User: A phenylalanine in one of the target's loops, with an arginine right beside it, stands out at this site. The target is an XRE family transcriptional regulator from Actinomycetota, possibly just one domain, and the binder is a 92-residue minibinder.

Target: MKRKVDYRWRLREIMAQHGMFRTNDLTPHLVERGINLSSSQIHRLVTGTPERLSLPVPTALCDIFDLTPADLIVTTAEKVARKTATGHGHQVVDLAETRPTRARERIGGMPRTSGSRP

Starting binder: DLEAKKAARLYKGFMRALRRHVRKFGGITKEVVQSVQEAFTNFLFGIVEKDATLKDLDKVEKAQLKKNPDYAPFIRALFGDLRTLYREIILN

Modelled complex:
Amino acid sequence: MKRKVDYRWRLREIMAQHGMFRTNDLTPHLVERGINLSSSQIHRLVTGTPERLSLPVPTALCDIFDLTPADLIVTTAEKVARKTATGHGHQVVDLAETRPTRARERIGGMPRTSGSRP
Amino acid sequence: DLEAKKAARLYKGFMRALRRHVRKFGGITKEVVQSVQEAFTNFLFGIVEKDATLKDLDKVEKAQLKKNPDYAPFIRALFGDLRTLYREIILN
């Protein structure tokens, strides 16, 4: 029995929640936290799905947006199994109870005691 | 920056419409909500950086219908509202 793991990189969604719609919008915030990436590196960070990151980068992003790593990287894991075609194979929604991600209207100036959610 | 302000207004309208339709239809999975959210967010970056249009929004809807065919009524209703918002905010 093997395990399949995967992930989603949520940076664009988080940027949108904070009114950022240009890749270079991150640059000054990263520089403020000692992260000096080229325009090309920032573009790939925002538009792509990174496979390798030095830990200071996601750390800075979490501080910029008042997040935990789990807010930024959403993971999945499942068994790799062969399934006979029998019909409904999708899961029952665990968010059917209306647990939306909290959106932030602004960045900076606030204590970081809220918003940590896996 | 006027384009970013318009995109932010459109995002807020999108989130409001998304929540409304998720409640109205019921049974919308987390994965479907995330898929639609991610696709529309990419479209918003396209408005600001690549002059994305209603044709691009139509392509996003078609892709979502193909990826999540069991949720077509939800997707069509949501994207109907999104086209209205685009016309009001981007096209005036």
């Amino acid at each position: 029995m093997k395990r399949k793991v995967d992930y989603r990189w949520r940076l664009r969604e988080i940027m949108a929640q904070h009114g950022m719609f240009r890749t270079n919008d991150l640059t000054p915030h990263l520089v403020e936290r000692g992260i000096n990436l080229s325009s090309s590196q920032i573009h790939r960070l925002v538009t792509g799905t990174p496979e390798r990151l030095s830990l200071p980068v996601p750390t800075a992003l979490c501080d910029i947006f008042d997040l935990t790593p789990a807010d930024l990287i959403v993971t999945t894991a499942e068994k790799v199994a062969r399934k006979t075609a029998t019909g409904h194979g999708h899961q029952v929604v665990d968010l059917a109870e209306t647990r939306p991600t909290r959106a932030r209207e602004r960045i900076g100036g606030m204590p970081r005691t809220s918003g940590s959610r896996p | 920056d006027l384009e970013a302000k318009k995109a932010a207004r459109l995002y807020k309208g999108f989130m409001r419409a998304l929540r409304r339709h998720v409640r109205k239809f019921g049974g919308i999975t987390k994965e479907v909500v995330q898929s639609v959210q991610e696709a529309f967010t990419n479209f918003l970056f396209g408005i600001v950086e690549k002059d994305a249009t209603l044709k691009d929004l139509d392509k996003v809807e078609k892709a979502q219908l193909k990826k999540n065919p069991d949720y077509a009524p939800f997707i069509r209703a949501l994207f109907g509202d999104l086209r209205t918002l685009y016309r009001e905010i981007i096209l005036n």

How do they meet?

Model: The binder's first two helices lie against that loop, which holds target Phe21 and Arg22, and against the neighbouring helix bearing Arg12. Every structure here, and every gain, loss or neutral effect, is a computational estimate rather than a measurement. Each trial makes one replacement in the working design, the best binder so far.

User: What does Thr29Ile do? Binder Thr29 sits in a loop, with no steady target contact.

Model: It is expected to reduce affinity. Ile29 finds no lasting contact either, and although binder Tyr11 now reaches target Phe21, the contacts don't explain the decline. Thr29 stays.

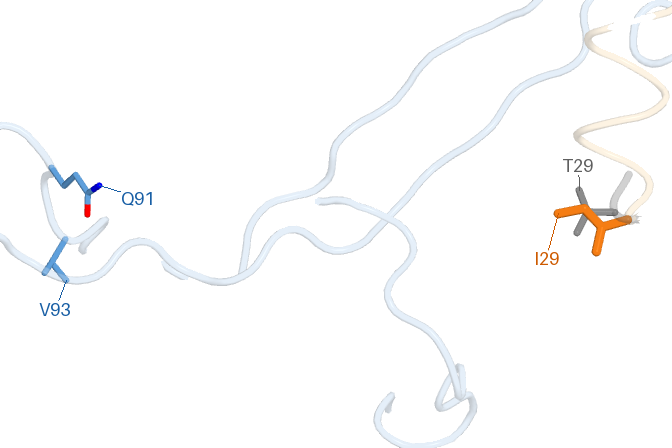
Thr29Ile near target Gln91 and Val93, with the old side chain gray, the new one orange and target residues blue. These views use one predicted model apiece and draw its polar contacts as dashes; the text follows the consensus of the predictions, so the two can differ.

User: In the second helix, binder Phe45 rests against target Arg12, Met15, Phe21 and Val46. What about Phe45Asp?

Model: That is predicted to be severely damaging. The model cannot place the variant with confidence. Presumably a short, charged side chain cannot fill this largely hydrophobic pocket and is costly to bury there.

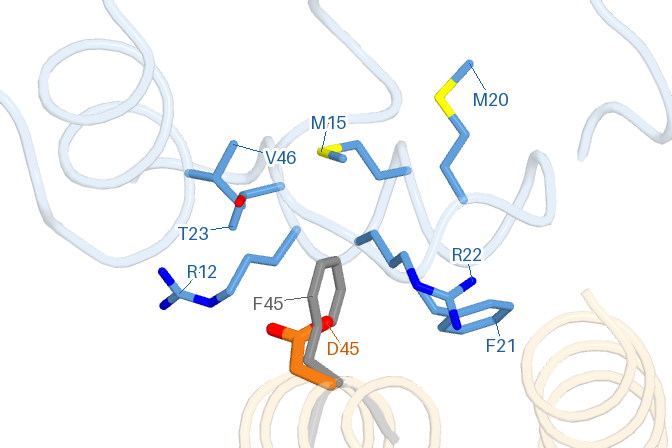
Phe45Asp, laid onto the earlier pose, among target Arg12, Met15, Phe21 and Val46.

User: Binder Ala7, in the first helix, touches target Phe21. How does Ala7Thr fare?

Model: It is predicted to be tolerated, with no real gain. Thr7 meets the same ring, so there seems to be room for a slightly larger side chain. The working design keeps alanine.

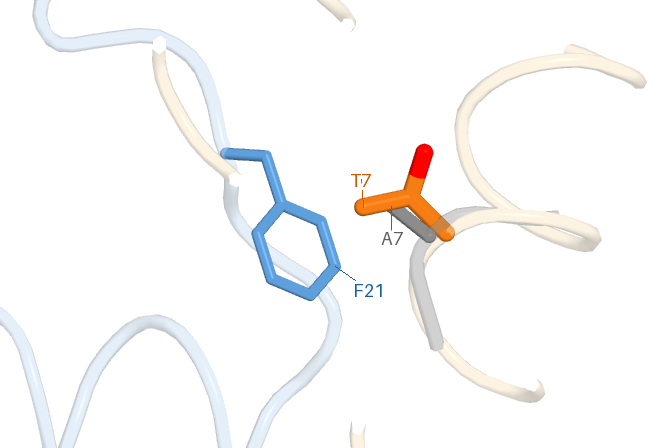
Ala7Thr beside target Phe21, with the old binder laid onto the new pose.

User: And Val48Ser? That second-helix valine lies against target Phe21 and Arg22.

Model: The variant is a poorer predicted binder and is set aside. Ser48 still touches Phe21 and hydrogen-bonds to its backbone, and binder Tyr11 also reaches Phe21. But Ser48 leaves Arg22, and binder Glu38 loses its salt bridge to target Arg8. The new hydrogen bond probably doesn't repay these losses, including valine's nonpolar surface.

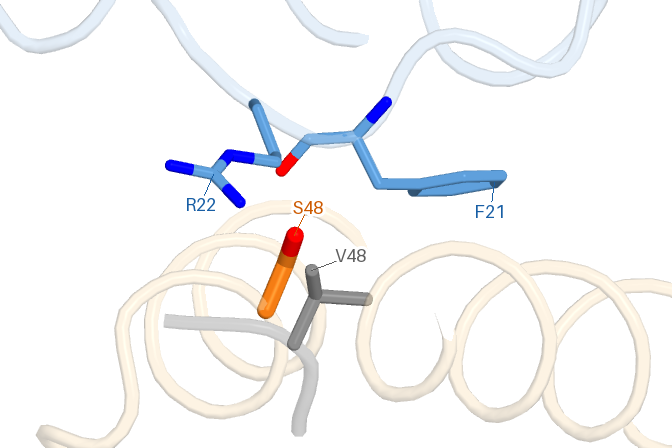
Val48Ser next to target Phe21 and Arg22.

User: What if Phe45Leu puts an aliphatic side chain where the ring meets target Arg12, Met15, Phe21 and Val46?

Model: By the model, it is far less likely to bind, and no reliable pose emerges. Hydrophobicity alone is apparently insufficient: leucine lacks the reach and flat face of the ring.

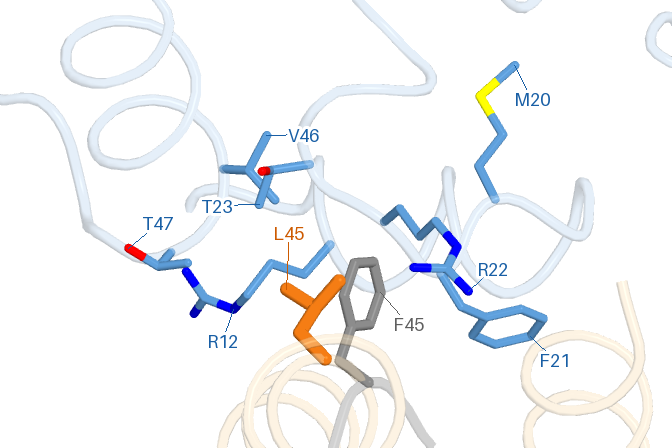
Phe45Leu near target Arg12, Phe21, Arg22 and Val46.

User: Binder Thr41, a helical turn earlier, touches target Arg12. What happens with Thr41Ile?

Model: This replacement is expected to enhance affinity, and it enters the working design. Ile41 keeps Arg12 and extends to target Glu13 and Ala16. Exchanging a hydroxyl for a longer hydrocarbon branch likely covers more of the target helix, including the nonpolar stems of its charged residues.

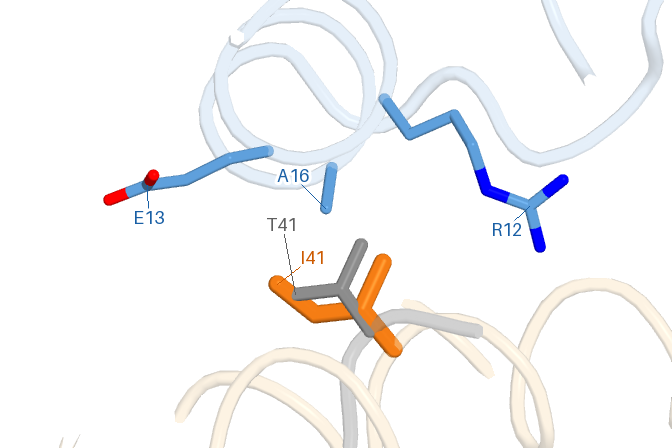
Thr41Ile against target Arg12, Glu13 and Ala16.

User: In this working design, Asp1 at the binder's tip forms a salt bridge with target Arg22. How does Asp1Gln compare?

Model: The two are about level by the score, so Asp1 remains. The pose shifts, and Gln1 only grazes Arg22. A salt bridge from a chain end, probably mobile and wet, may be worth little.

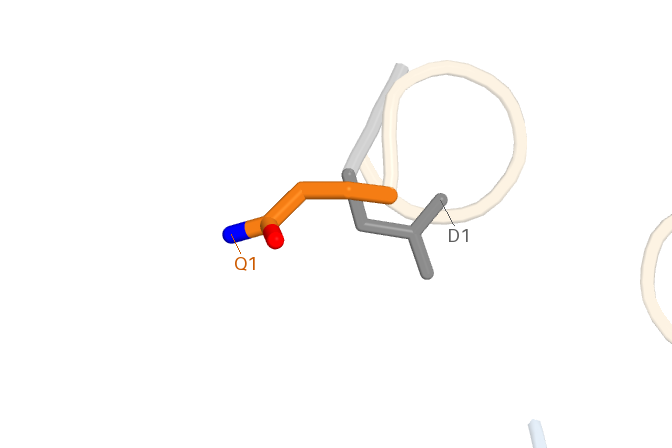
Asp1Gln, with the old binder laid onto the new pose and no target residue close enough to draw.

User: Binder Phe45 now contacts target Arg22 as well as Arg12, Met15, Phe21 and Val46. What does Phe45Tyr do?

Model: It makes a much poorer predicted binder. Tyr45 hydrogen-bonds to the backbone of target Met20 but gives up Met15. The binder moves, and its Glu49 loses a hydrogen bond to target Thr23. I infer that the pocket cannot take the added hydroxyl without disturbing the surrounding fit.

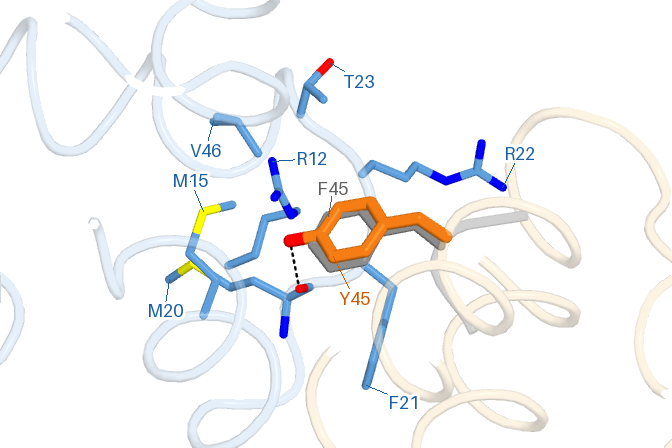
Phe45Tyr among target Arg12, Met15, Met20, Phe21, Arg22, Thr23 and Val46.

User: What about Asp1Ser, at the residue that pairs with target Arg22?

Model: Predicted affinity is essentially unchanged, and the replacement isn't kept. The pose shifts and Ser1 has no persistent target contact, which again suggests the salt bridge is dispensable.

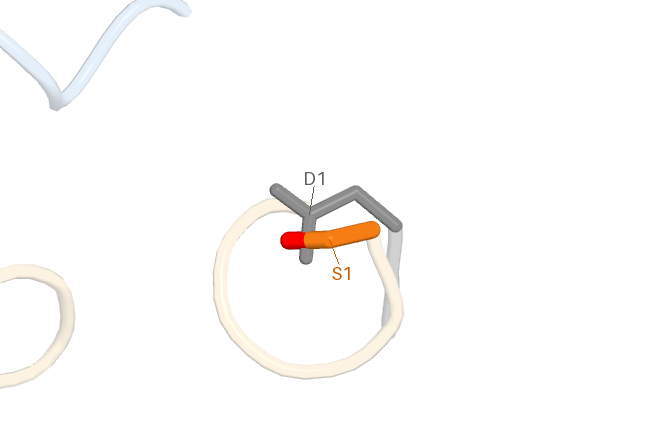
Asp1Ser, with the old binder laid onto the new pose and no target residue within drawing range.

User: Phe45Trp enlarges the ring that sits among target Arg12, Met15, Phe21, Arg22 and Val46. What is the result?

Model: It is far inferior by the score. Trp45 touches the same residues, but the pose changes. Binder Ile41 leaves Arg12, and binder Glu49 loses both Arg22 and its hydrogen bond to the Thr23 backbone. New contacts, from binder Asp1 to Arg22 and binder Lys30 to target Val93, don't compensate. The bulkier ring probably pushes its neighbours out of position.

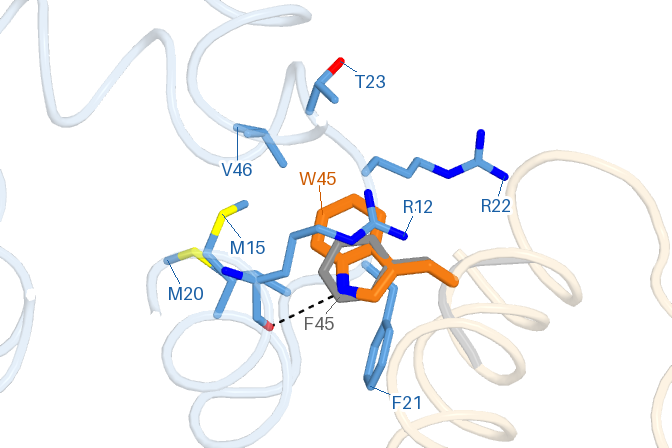
Phe45Trp near target Arg12, Met15, Phe21, Arg22 and Val46, with the old binder laid onto the new pose.

User: In the first helix, binder Tyr11 leans on target Ala16 and Gln17. How does Tyr11Asn do?

Model: The model finds it about as likely to bind, and Tyr11 stays. Asn11 just brushes Ala16. As the binder resettles, its Ile41 loses Ala16 while its Ala8 gains target Phe21. The tyrosine's contacts seem peripheral, or are offset by that rearrangement.

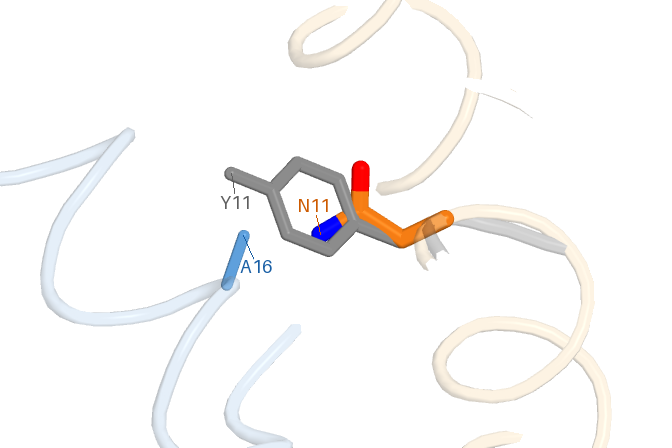
Tyr11Asn beside target Ala16, with the old binder laid onto the new pose.

User: What does Phe45Leu do with Ile41 present, when the ring it replaces contacts target Arg12, Met15, Phe21, Arg22 and Val46?

Model: Again it is expected to reduce affinity sharply, and the binder has no dependable placement. The extra packing from Ile41 apparently cannot make up for the missing ring.

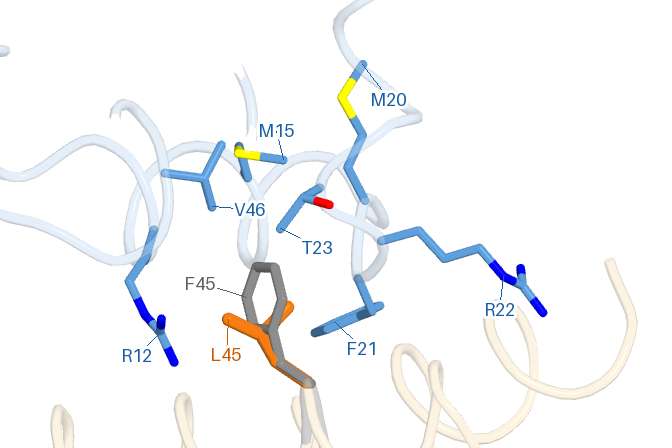
Phe45Leu, laid onto the earlier pose, among target Arg12, Met15, Phe21, Arg22 and Val46.

User: And Phe45Pro, in that same pocket?

Model: Proline is predicted to be highly damaging, with no trustworthy pose to inspect. It would leave the pocket mostly empty, and because it lacks a backbone amide hydrogen, it may also distort the helix.

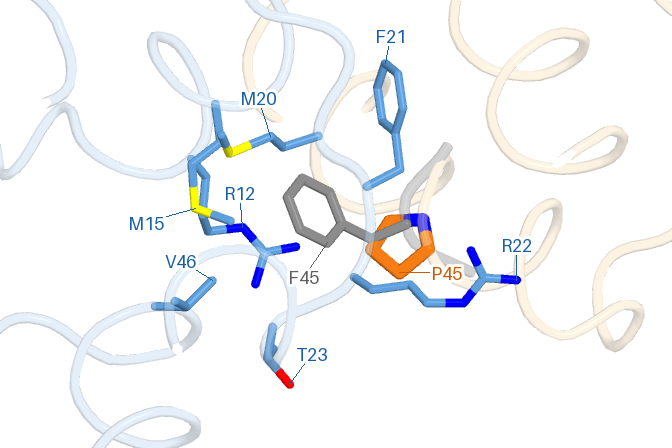
Phe45Pro, laid onto the earlier pose, near target Arg12, Met15, Phe21, Arg22 and Val46.

User: Asp1Asn keeps the shape of the residue bridging to target Arg22 but removes its charge. Does that matter?

Model: Hardly: it is predicted to be neutral, and Asp1 is retained. The pose shifts, leaving Asn1 in only marginal contact with Arg22. As with glutamine and serine, losing this charge seems to cost little.

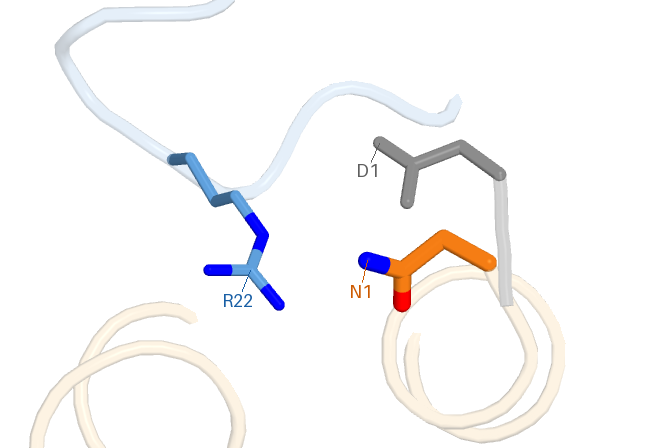
Asp1Asn near target Arg22.

User: What about Ala7Arg, where the binder's alanine touches target Phe21?

Model: The variant is much less likely to bind, by the model. Arg7 still contacts Phe21, but the binder is displaced and its Glu49 comes away from target Arg22. Since threonine is tolerated, arginine's length or its positive charge near Arg22 may be responsible.

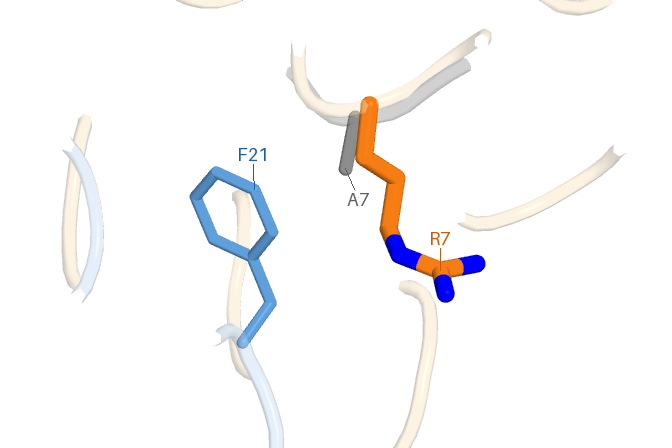
Ala7Arg beside target Phe21, with the old binder laid onto the new pose.

User: Binder Ala4, also in the first helix, only skims target Gly19 and Phe21. What does Ala4Glu do?

Model: It is predicted to be advantageous and joins the working design. In a shifted pose, Glu4 lies against target Met20 and Phe21 and hydrogen-bonds to the backbone of Phe21 and Arg22. Glutamate probably has the reach to offer its carboxylate to the loop's amides, which seems to outweigh the like charge of nearby target Asp25.

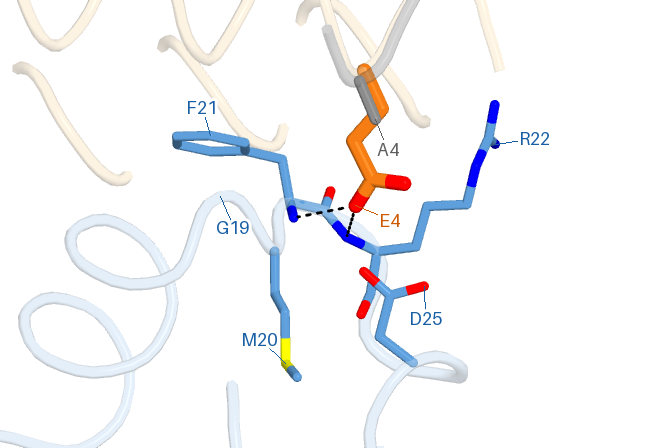
Ala4Glu with target Gly19, Met20, Phe21, Arg22 and Asp25.

User: Which design comes out best overall?

Model: The one carrying Thr41Ile and Ala4Glu. It is a far better predicted binder than the start, with a confidently modelled interface.

Final binder: DLEEKKAARLYKGFMRALRRHVRKFGGITKEVVQSVQEAFINFLFGIVEKDATLKDLDKVEKAQLKKNPDYAPFIRALFGDLRTLYREIILN

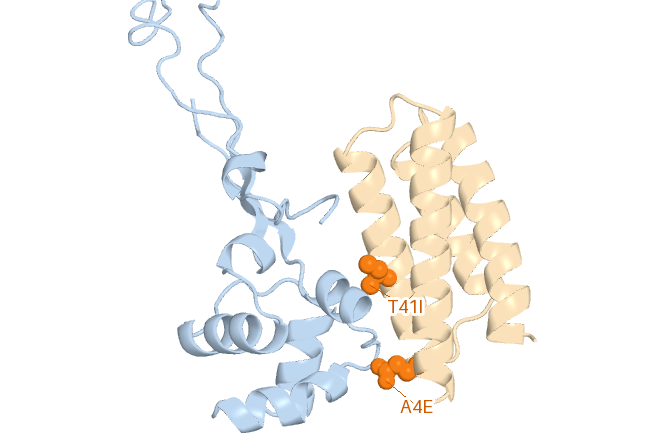
The final complex, with the target pale blue, the binder pale orange and the side chains that differ from the start as orange spheres.

User: So what does this target want from a binder?

Model: Above all, the predictions favor phenylalanine at binder position 45, fitted among target Arg12, Met15, Phe21, Arg22 and Val46. Around it, they favor isoleucine at 41 against the target helix, valine at 48 against the Phe21 loop, and glutamate at 4 to bond with that loop's backbone.

Binder Leu44 also contacts Phe21, while Gln34 and Glu38 engage target Arg8, Asn42 bonds to Arg12, and Glu49 meets Arg22 and Thr23. None of these is replaced in a trial, so their individual worth is unknown. Positions 1 and 11 accept the neutral polar residues tried.

The predictions favor keeping position 7 small and uncharged, and avoiding serine at 48, isoleucine at 29, and any of the smaller, larger or more polar substitutes tried for Phe45.